# Mutating an antibody Fv against a DUF7662 domain-containing protein

The target was a DUF7662 domain-containing protein: MSKYDGLRDHLRTRAGEVTYSLEEVADLVPGGLPPSAYRYPAWWSNGDRTHPHSRSWEDAGYAAYPDLALRRVRFVPAPPTAR

The starting Fv, numbered sequentially along each chain, was: VH: QVQLTESGPGLVAPSQSLSITCTVSGFSLTDYFVHWVRQPPGKGLEWLVVIFSFGSTNYNSALKSRLSISKDNSKSQVFLKMNSLQTDDTAMYYCARSYSGLYWGQGTTLTVSS VL: DIELTQSPATLSVTPGDSVSLSCRASQSVESALHWYQQKSHESPRLLIKYASTSLSGIPSRFSGSGSGTDFTLSINSVETEDFGMYFCQQKKSEQYTFGGGTKLEIK

Predicted structure:
């Protein structure tokens, strides 16, 4: 469906919090990451249903927290607060 | 320049353990994952294991019970250990940087023989 | 594991011939298939990533095609420097398997 399905599938195999460099995330996505992913923390925003990249990690049960100065992203399991 | 260099014992007796080191330069192990791949003489390539920049790993499922990978980011070194060696573990062992193995080391030969 | 089957095992050609090398996956790998060249006594070199994308510096006579389960590496007008082994690799699954290889040799 989306070029970001590889990231979703990878994250589904992990348990707990994981941290990756941006180059590692790019390697999990055919064609790599767009320039916006390297420049704008907002590209990594959680909850935006119009962005296939945010749906990829959210569908795997994660939220993304970038640190673009250090060129890495932390993926944290989403809080299970739904009733 | 990106370089990867493997070093290992060369010759090991059956049932012993292999320890080989990949020393990297031109990039940081906190930015790229590293694979180990082997090639028996005259045969094809077999992927062994990957270590991601922050320590997550995936192992070849057929070999997982005998393999262990680790690294020391400050020394720019990745370490592969394989236990219970047999003669069919004789191969060239390569380390390779991420993104489909764009950069490969020259390899180090392991011979397992009595 | 996703099994990759390369055919033929050996391909004997004269320089100037054009050839096609096949890689077939046991299940869909979408476009996550890569092609490597390995000359005698050398490390593998990546030629084509994601089925059809050539790396910088790779001669234009090399091209890749296919998706899903059937993939082809084409070499138009083989040169003497092209003889060696060719491997496909899939990265769809976390078991990053290689094909058994095709040997391209001079006839």
């Amino acid at each position: 469906m989306s070029k970001y399905d590889g990231l979703r599938d990878h994250l589904r195999t992990r348990a707990g919090e994981v941290t990756y460099s941006l180059e590692e995330v790019a390697d999990l996505v055919p064609g790599g990451l767009p320039p916006s992913a390297y420049r704008y923390p907002a590209w990594w925003s959680n909850g935006d249903r119009t962005h296939p990249h945010s749906r990829s990690w959210e569908d795997a049960g994660y939220a993304a927290y970038p640190d673009l100065a250090l060129r890495r992203v932390r993926f944290v399991p989403a809080p299970p607060t739904a009733r | 320049q990106v370089q990867l260099t493997e070093s290992g014992p060369g010759l090991v007796a059956p049932s012993q353990s292999l320890s080989i080191t990949c020393t990297v330069s031109g990039f940081s192990l906190t930015d790229y994952f590293v694979h180990w791949v082997r090639q028996p003489p005259g045969k094809g390539l077999e992927w062994l294991v990957v270590i991601f920049s922050f320590g997550s790993t995936n192992y070849n499922s057929a070999l997982k019970s005998r393999l262990s990978i680790s690294k020391d980011n400050s020394k720019s070194q990745v370490f592969l250990k394989m236990n219970s060696l047999q003669t069919d573990d004789t191969a060239m062992y390569y380390c390779a940087r991420s993104y489909s193995g764009l950069y490969w080391g020259q390899g180090t030969t392991l011979t397992v023989s009595s | 594991d996703i099994e990759l089957t390369q055919s033929p095992a050996t391909l004997s050609v004269t320089p100037g011939d054009s050839v096609s090398l096949s890689c077939r996956a046991s299940q869909s790998v979408e476009s996550a298939l890569h092609w490597y060249q390995q000359k005698s006594h050398e490390s593998p070199r990546l030629l084509i990533k994601y089925a059809s994308t050539s790396l910088s510096g790779i001669p234009s006579r090399f091209s890749g095609s296919g998706s899903g389960t059937d993939f082809t590496l084409s070499i138009n007008s083989v040169e003497t420097e092209d003889f060696g082994m060719y491997f496909c690799q899939q990265k769809k699954s976390e078991q990053y398997t290689f094909g058994g290889g095709t040997k391209l040799e001079i006839k």

All structures and binding effects here are computed estimates that only experiments could confirm.

## VH Y32R

Put simply, VH Y32R was predicted to make the antibody stick more tightly. In CDR-H1, arginine rested against target E23 as tyrosine had, but brought a positive charge to that acidic spot. Elsewhere, VH Y99 lost its backbone hydrogen bond to target D27, VL K91 gained a hydrogen bond and salt bridge with that aspartate, and VL E30 met target M1. The benefit may therefore have been partly indirect. This candidate became the incumbent.

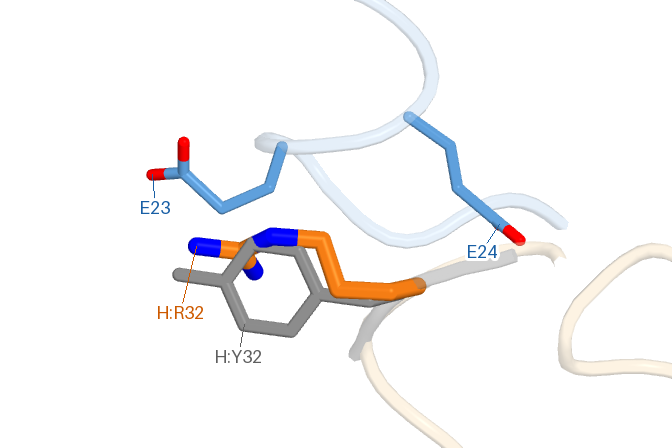
VH Y32R beside target E23 and E24, with the old side chain gray, the new one orange and target residues blue. Each close-up shows one of several predicted models, with close polar atoms joined by dashes; a bond that most other predictions lack is treated as absent in the text.

## VH F33I

The predicted effect of VH F33I on binding was unfavorable. Isoleucine still packed against target E24 and D27, but this CDR-H1 position lost its backbone hydrogen bond to E24. Branching so close to the main chain may have disturbed that bond. F33 stayed.

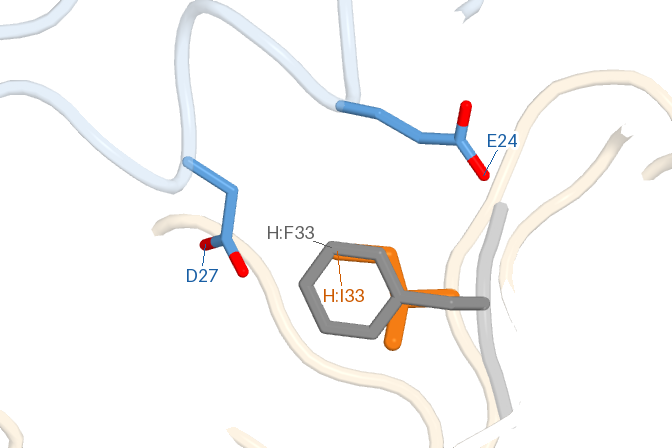
VH F33I with target E24 and D27.

## VH S53P + Y99R

VH S53P + Y99R versus the incumbent: a large predicted advantage to the incumbent. The candidate could not be placed reliably on the target. S53 in CDR-H2 had bonded to target E24 through both backbone and side chain, and proline has neither an amide hydrogen nor a hydroxyl to offer. Y99 in CDR-H3 had only grazed target D27, which made proline the likelier culprit.

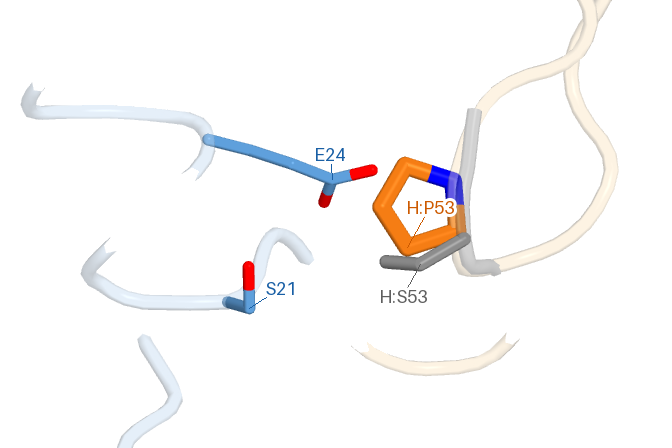
VH S53P, overlaid on the incumbent's pose, with target S21 and E24.

## VH F52W + S100Q

Modelling VH F52W + S100Q suggested much better binding. In CDR-H2, the larger tryptophan kept phenylalanine's contacts with target H10, Y20 and E24 and added L28. In CDR-H3, glutamine retained the backbone hydrogen bond to target D27, packed against it, and reached the backbone of target A26 and V29 with its longer side chain. VH R32 also formed a salt bridge with target E23. Either mutation could have driven the gain, and both were carried forward.

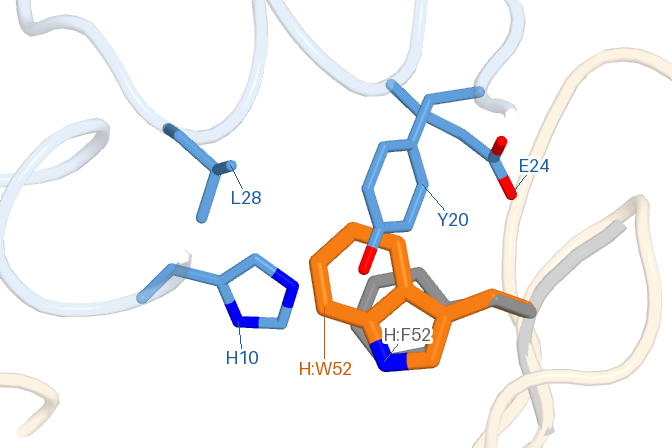
VH F52W with target H10, Y20, E24 and L28.

## VH R32I + F54N

VH R32I + F54N versus the incumbent: weaker, by prediction. Isoleucine gave up the salt bridge to target E23. In CDR-H2, asparagine traded aromatic packing on target T19, Y20 and R72 for a hydrogen bond to the T19 backbone. VH T30 and D31 picked up polar contacts with R72, but hydrogen bonds to target E24 and R14 disappeared, apparently a poor exchange. Neither mutation was kept.

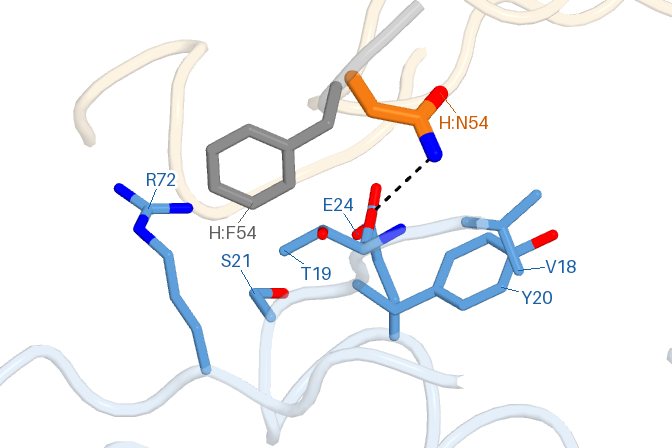
VH F54N with target V18, T19, Y20, S21, E24 and R72.

## VH F33A + W52R

For VH F33A + W52R, the predicted call was sharply reduced binding. No dependable pose emerged. Alanine removed the ring lying on target E24 and D27, while arginine put a charge where tryptophan had covered target H10, Y20, E24 and L28. Losing both aromatic surfaces was probably too much, though their separate costs were unclear.

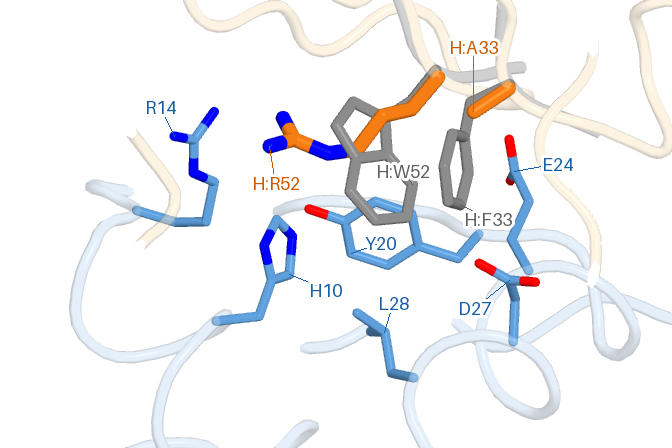
VH F33A + W52R, overlaid on the incumbent's pose, with target H10, R14, Y20, E24, D27 and L28.

## VH D31S + Y99F

Put simply, VH D31S + Y99F made the modelled antibody stick far less tightly. Serine preserved the CDR-H1 backbone hydrogen bond to target S21. Phenylalanine, lacking tyrosine's hydroxyl, packed on target L28 instead of brushing D27. The pose shifted, costing VH R32 its salt bridge and VH Q100 its bonds to target A26 and D27. The new hydrophobic contact apparently could not compensate, and the pair was dropped.

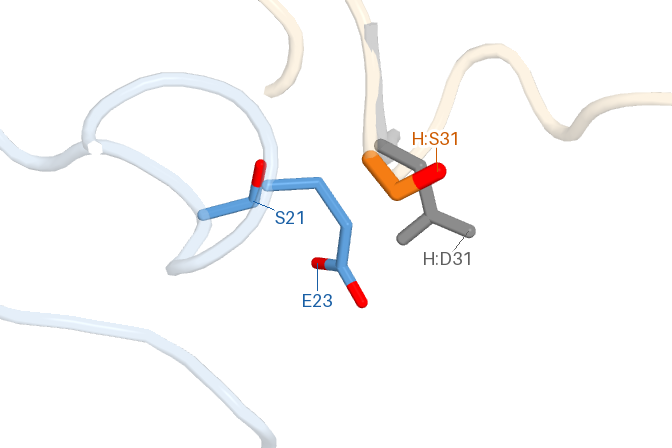
VH D31S with target S21 and E23.

## VH F33H

The computed effect of VH F33H on binding was strongly unfavorable. Histidine kept a ring at the position facing target E24 and D27, yet the complex became uncertain. Aromaticity alone seemed insufficient, perhaps because this ring is smaller and more polar.

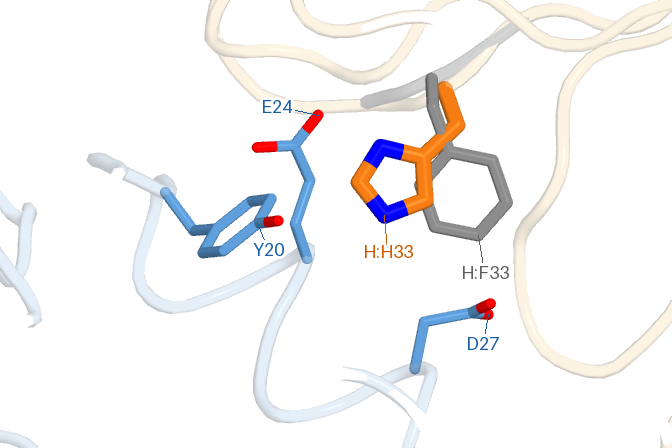
VH F33H, overlaid on the incumbent's pose, with target Y20, E24 and D27.

## VH S53H

VH S53H versus the incumbent: a wide predicted advantage to the incumbent. With histidine replacing the serine that bonded to target E24, no convincing binding mode remained. Together with the proline candidate, this suggested a tight site suited to a small hydrogen-bond donor.

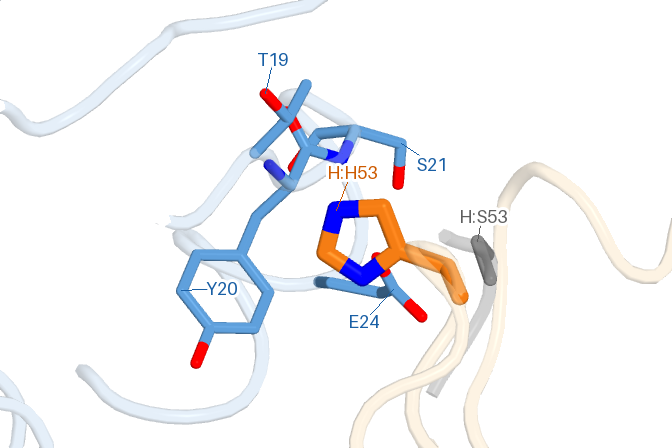
VH S53H, overlaid on the incumbent's pose, with target T19, Y20, S21 and E24.

## VH F54V

Modelling VH F54V suggested far poorer binding. Valine reached only target T19, whereas phenylalanine had also covered Y20 and R72. VH T30 and S53 gained hydrogen bonds to R72, but VH W52 left target L28, and bonds to target E24 and R14 vanished. As with asparagine, a smaller residue here seemed to unsettle its neighbors. F54 stayed.

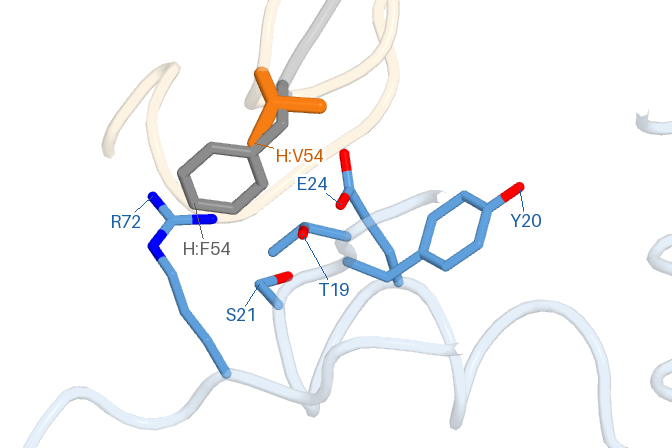
VH F54V with target T19, Y20, S21, E24 and R72.

## VL K91E

VL K91E versus the incumbent: much weaker in the prediction. The CDR-L3 lysine had held target D27 through a salt bridge and a hydrogen bond to its backbone. Glutamate could supply neither and would probably repel the aspartate. The candidate found no trustworthy pose.

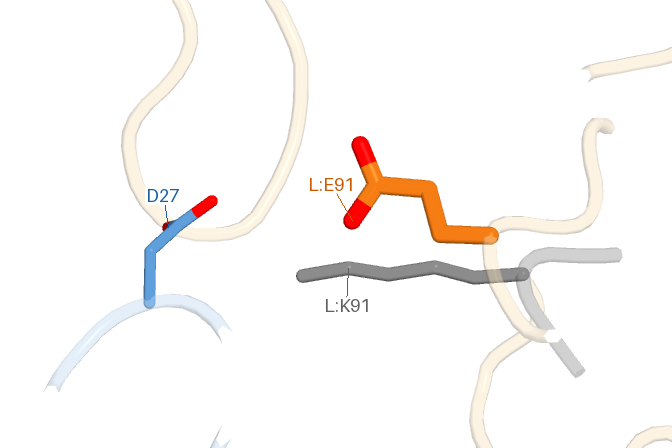
VL K91E with target D27.

## VH F33L

For VH F33L, the predicted call was enhanced binding. Leucine kept the backbone hydrogen bond to target E24 but no longer packed on E24 or D27, so the contacts did not explain the gain. It may have supplied hydrophobic bulk without isoleucine's early branch or histidine's polarity. This candidate became the incumbent.

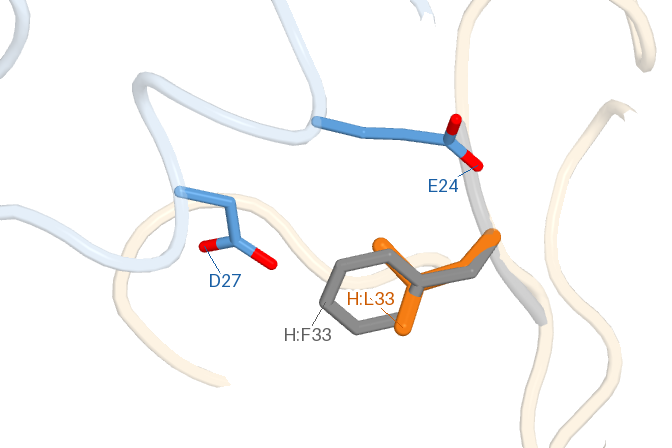
VH F33L with target E24 and D27.

## VH T57S + S98T

Put simply, VH T57S + S98T was expected to loosen the antibody's grip greatly. Position 57 in CDR-H2 lost its backbone hydrogen bond to target R14, although VH N58 gained a bond there. Position 98 in CDR-H3 lost its hydrogen bond to target D27, and VH Q100 let go of target A26, D27 and V29. VL E30 also approached the like-charged target D9. Threonine's extra methyl may have crowded CDR-H3, but the mutations were not tested separately.

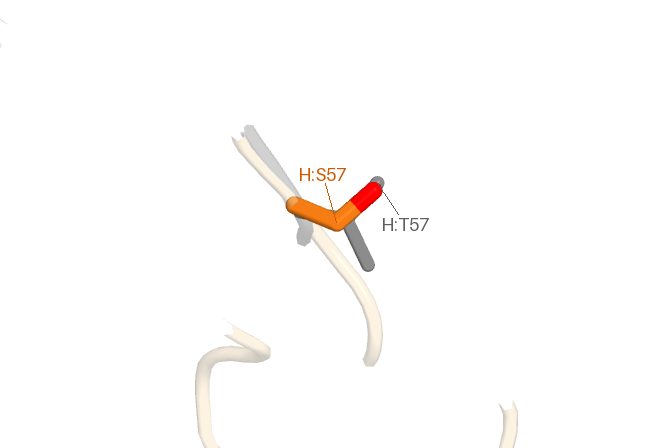
VH T57S, with no target residue near enough to be drawn.

## VH S98K

The predicted effect of VH S98K on binding was heavily unfavorable. Lysine might seem a natural partner for target D27, but it merely packed there, replacing serine's hydrogen bond without forming a salt bridge. VH Q100 again lost its bonds to target A26, D27 and V29. Both larger residues at position 98 thus pointed to a shortage of room.

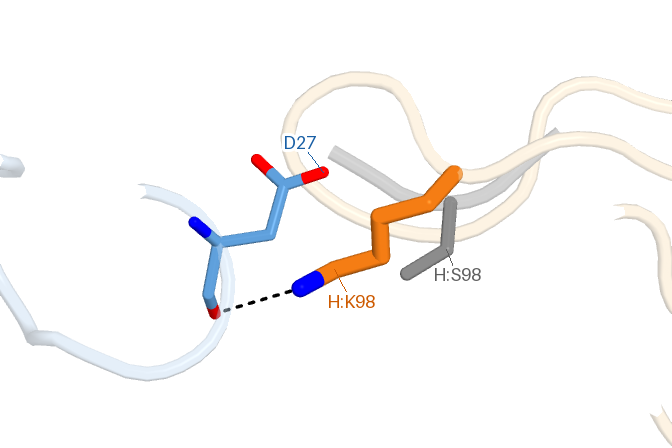
VH S98K with target D27.

## VH D31E

VH D31E versus the incumbent: roughly a tie in predicted binding. The hydrogen bond to target S21 survived, as it had with serine. Because it came from the antibody's backbone, a longer acidic side chain presumably mattered little. D31 stayed.

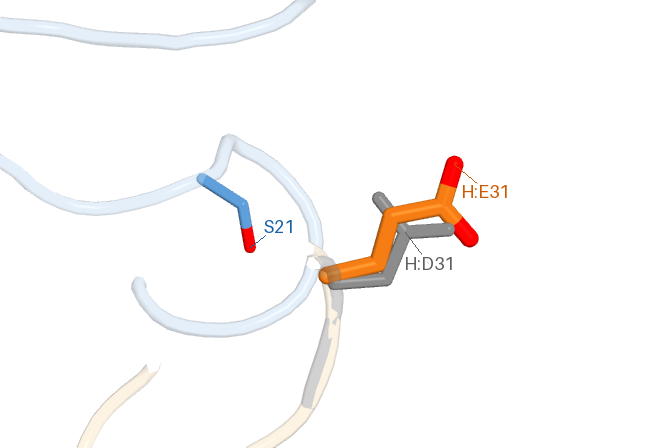
VH D31E with target S21.

## VH L33N

Modelling VH L33N suggested much poorer binding. Leucine had made only a backbone hydrogen bond to target E24, yet the similarly sized, polar asparagine left the pose unresolved. That supported a need for hydrophobicity here, perhaps to brace the surrounding loops.

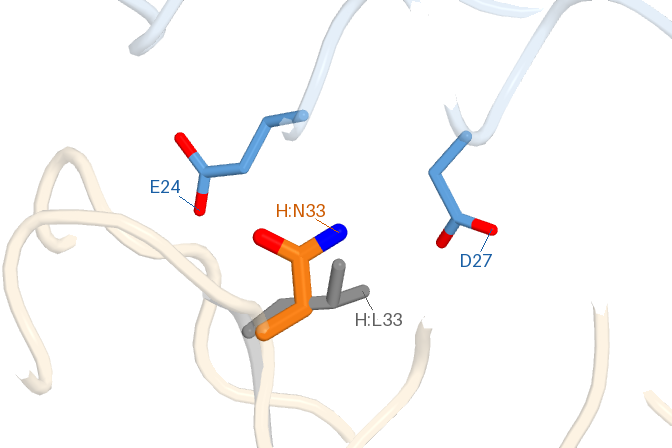
VH L33N, overlaid on the incumbent's pose, with target E24 and D27.

## VH W52F + Q100G

VH W52F + Q100G versus the incumbent: far weaker, as modelled. Phenylalanine touched the same target residues as tryptophan, including L28. Glycine kept the backbone bond to target D27 but lost glutamine's bonds to the backbone of target A26, V29 and G31. VL K91 also lost its hydrogen bond to D27. These changes pointed toward glutamine's removal as the main cost, without isolating it.

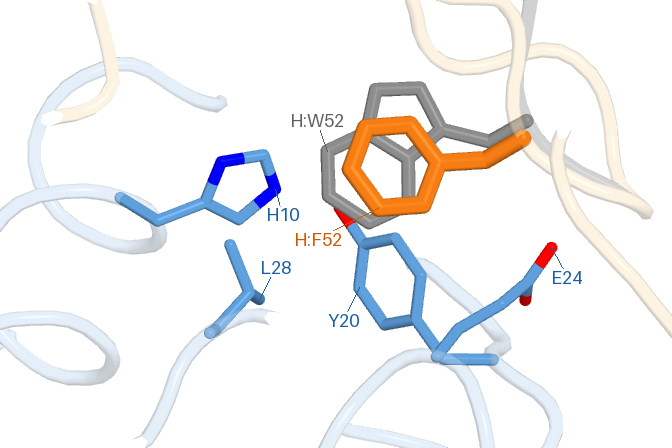
VH W52F with target H10, Y20, E24 and L28.

## The final design

The best design carried VH Y32R + F33L + F52W + S100Q, with a confidently modelled interface and far better predicted binding than the start.

Its sequences were: VH: QVQLTESGPGLVAPSQSLSITCTVSGFSLTDRLVHWVRQPPGKGLEWLVVIWSFGSTNYNSALKSRLSISKDNSKSQVFLKMNSLQTDDTAMYYCARSYQGLYWGQGTTLTVSS VL: DIELTQSPATLSVTPGDSVSLSCRASQSVESALHWYQQKSHESPRLLIKYASTSLSGIPSRFSGSGSGTDFTLSINSVETEDFGMYFCQQKKSEQYTFGGGTKLEIK

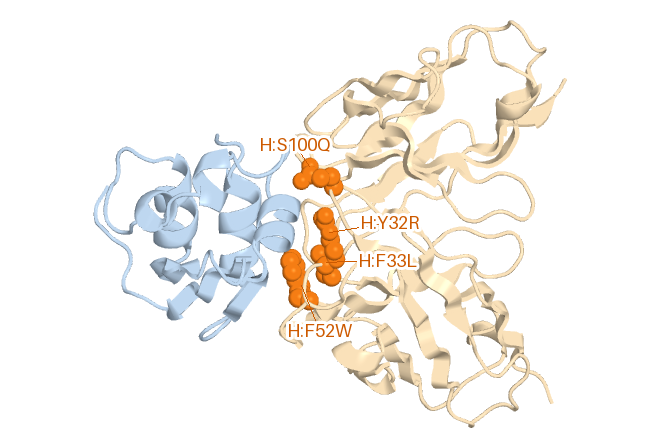
The final complex, with the target pale blue, the antibody pale orange and mutated side chains as orange spheres.

## What this target wants

The predictions favored a binder built around the target's acidic helix. Target E23 suited a positive charge at VH 32, and target E24 a small serine at VH 53. Target D27 was held by compact VH S98, positively charged VL K91 and VH Q100, whose long amide side chain also bonded to the neighboring target backbone.

Beside that polar network, the models favored aromatic cover: VH W52 over target H10, Y20, E24 and L28, and VH F54 over target T19, Y20 and R72. VH 33 did best with leucine, while VH 31 accepted either acidic residue. VH S56 and T57 at target R14, VL Y50 at D27 and P30, VL K92 at D9 and VL E94 at H10 and T13 completed the rim, though none was mutated alone.

The predictions argued against polar residues or isoleucine at VH 33, extra bulk at VH 53 or 98, smaller residues at VH 54, and a negative charge at VL 91. New contacts were generally a poor bargain when they came at the expense of the hydrogen-bond network around target E24 and D27.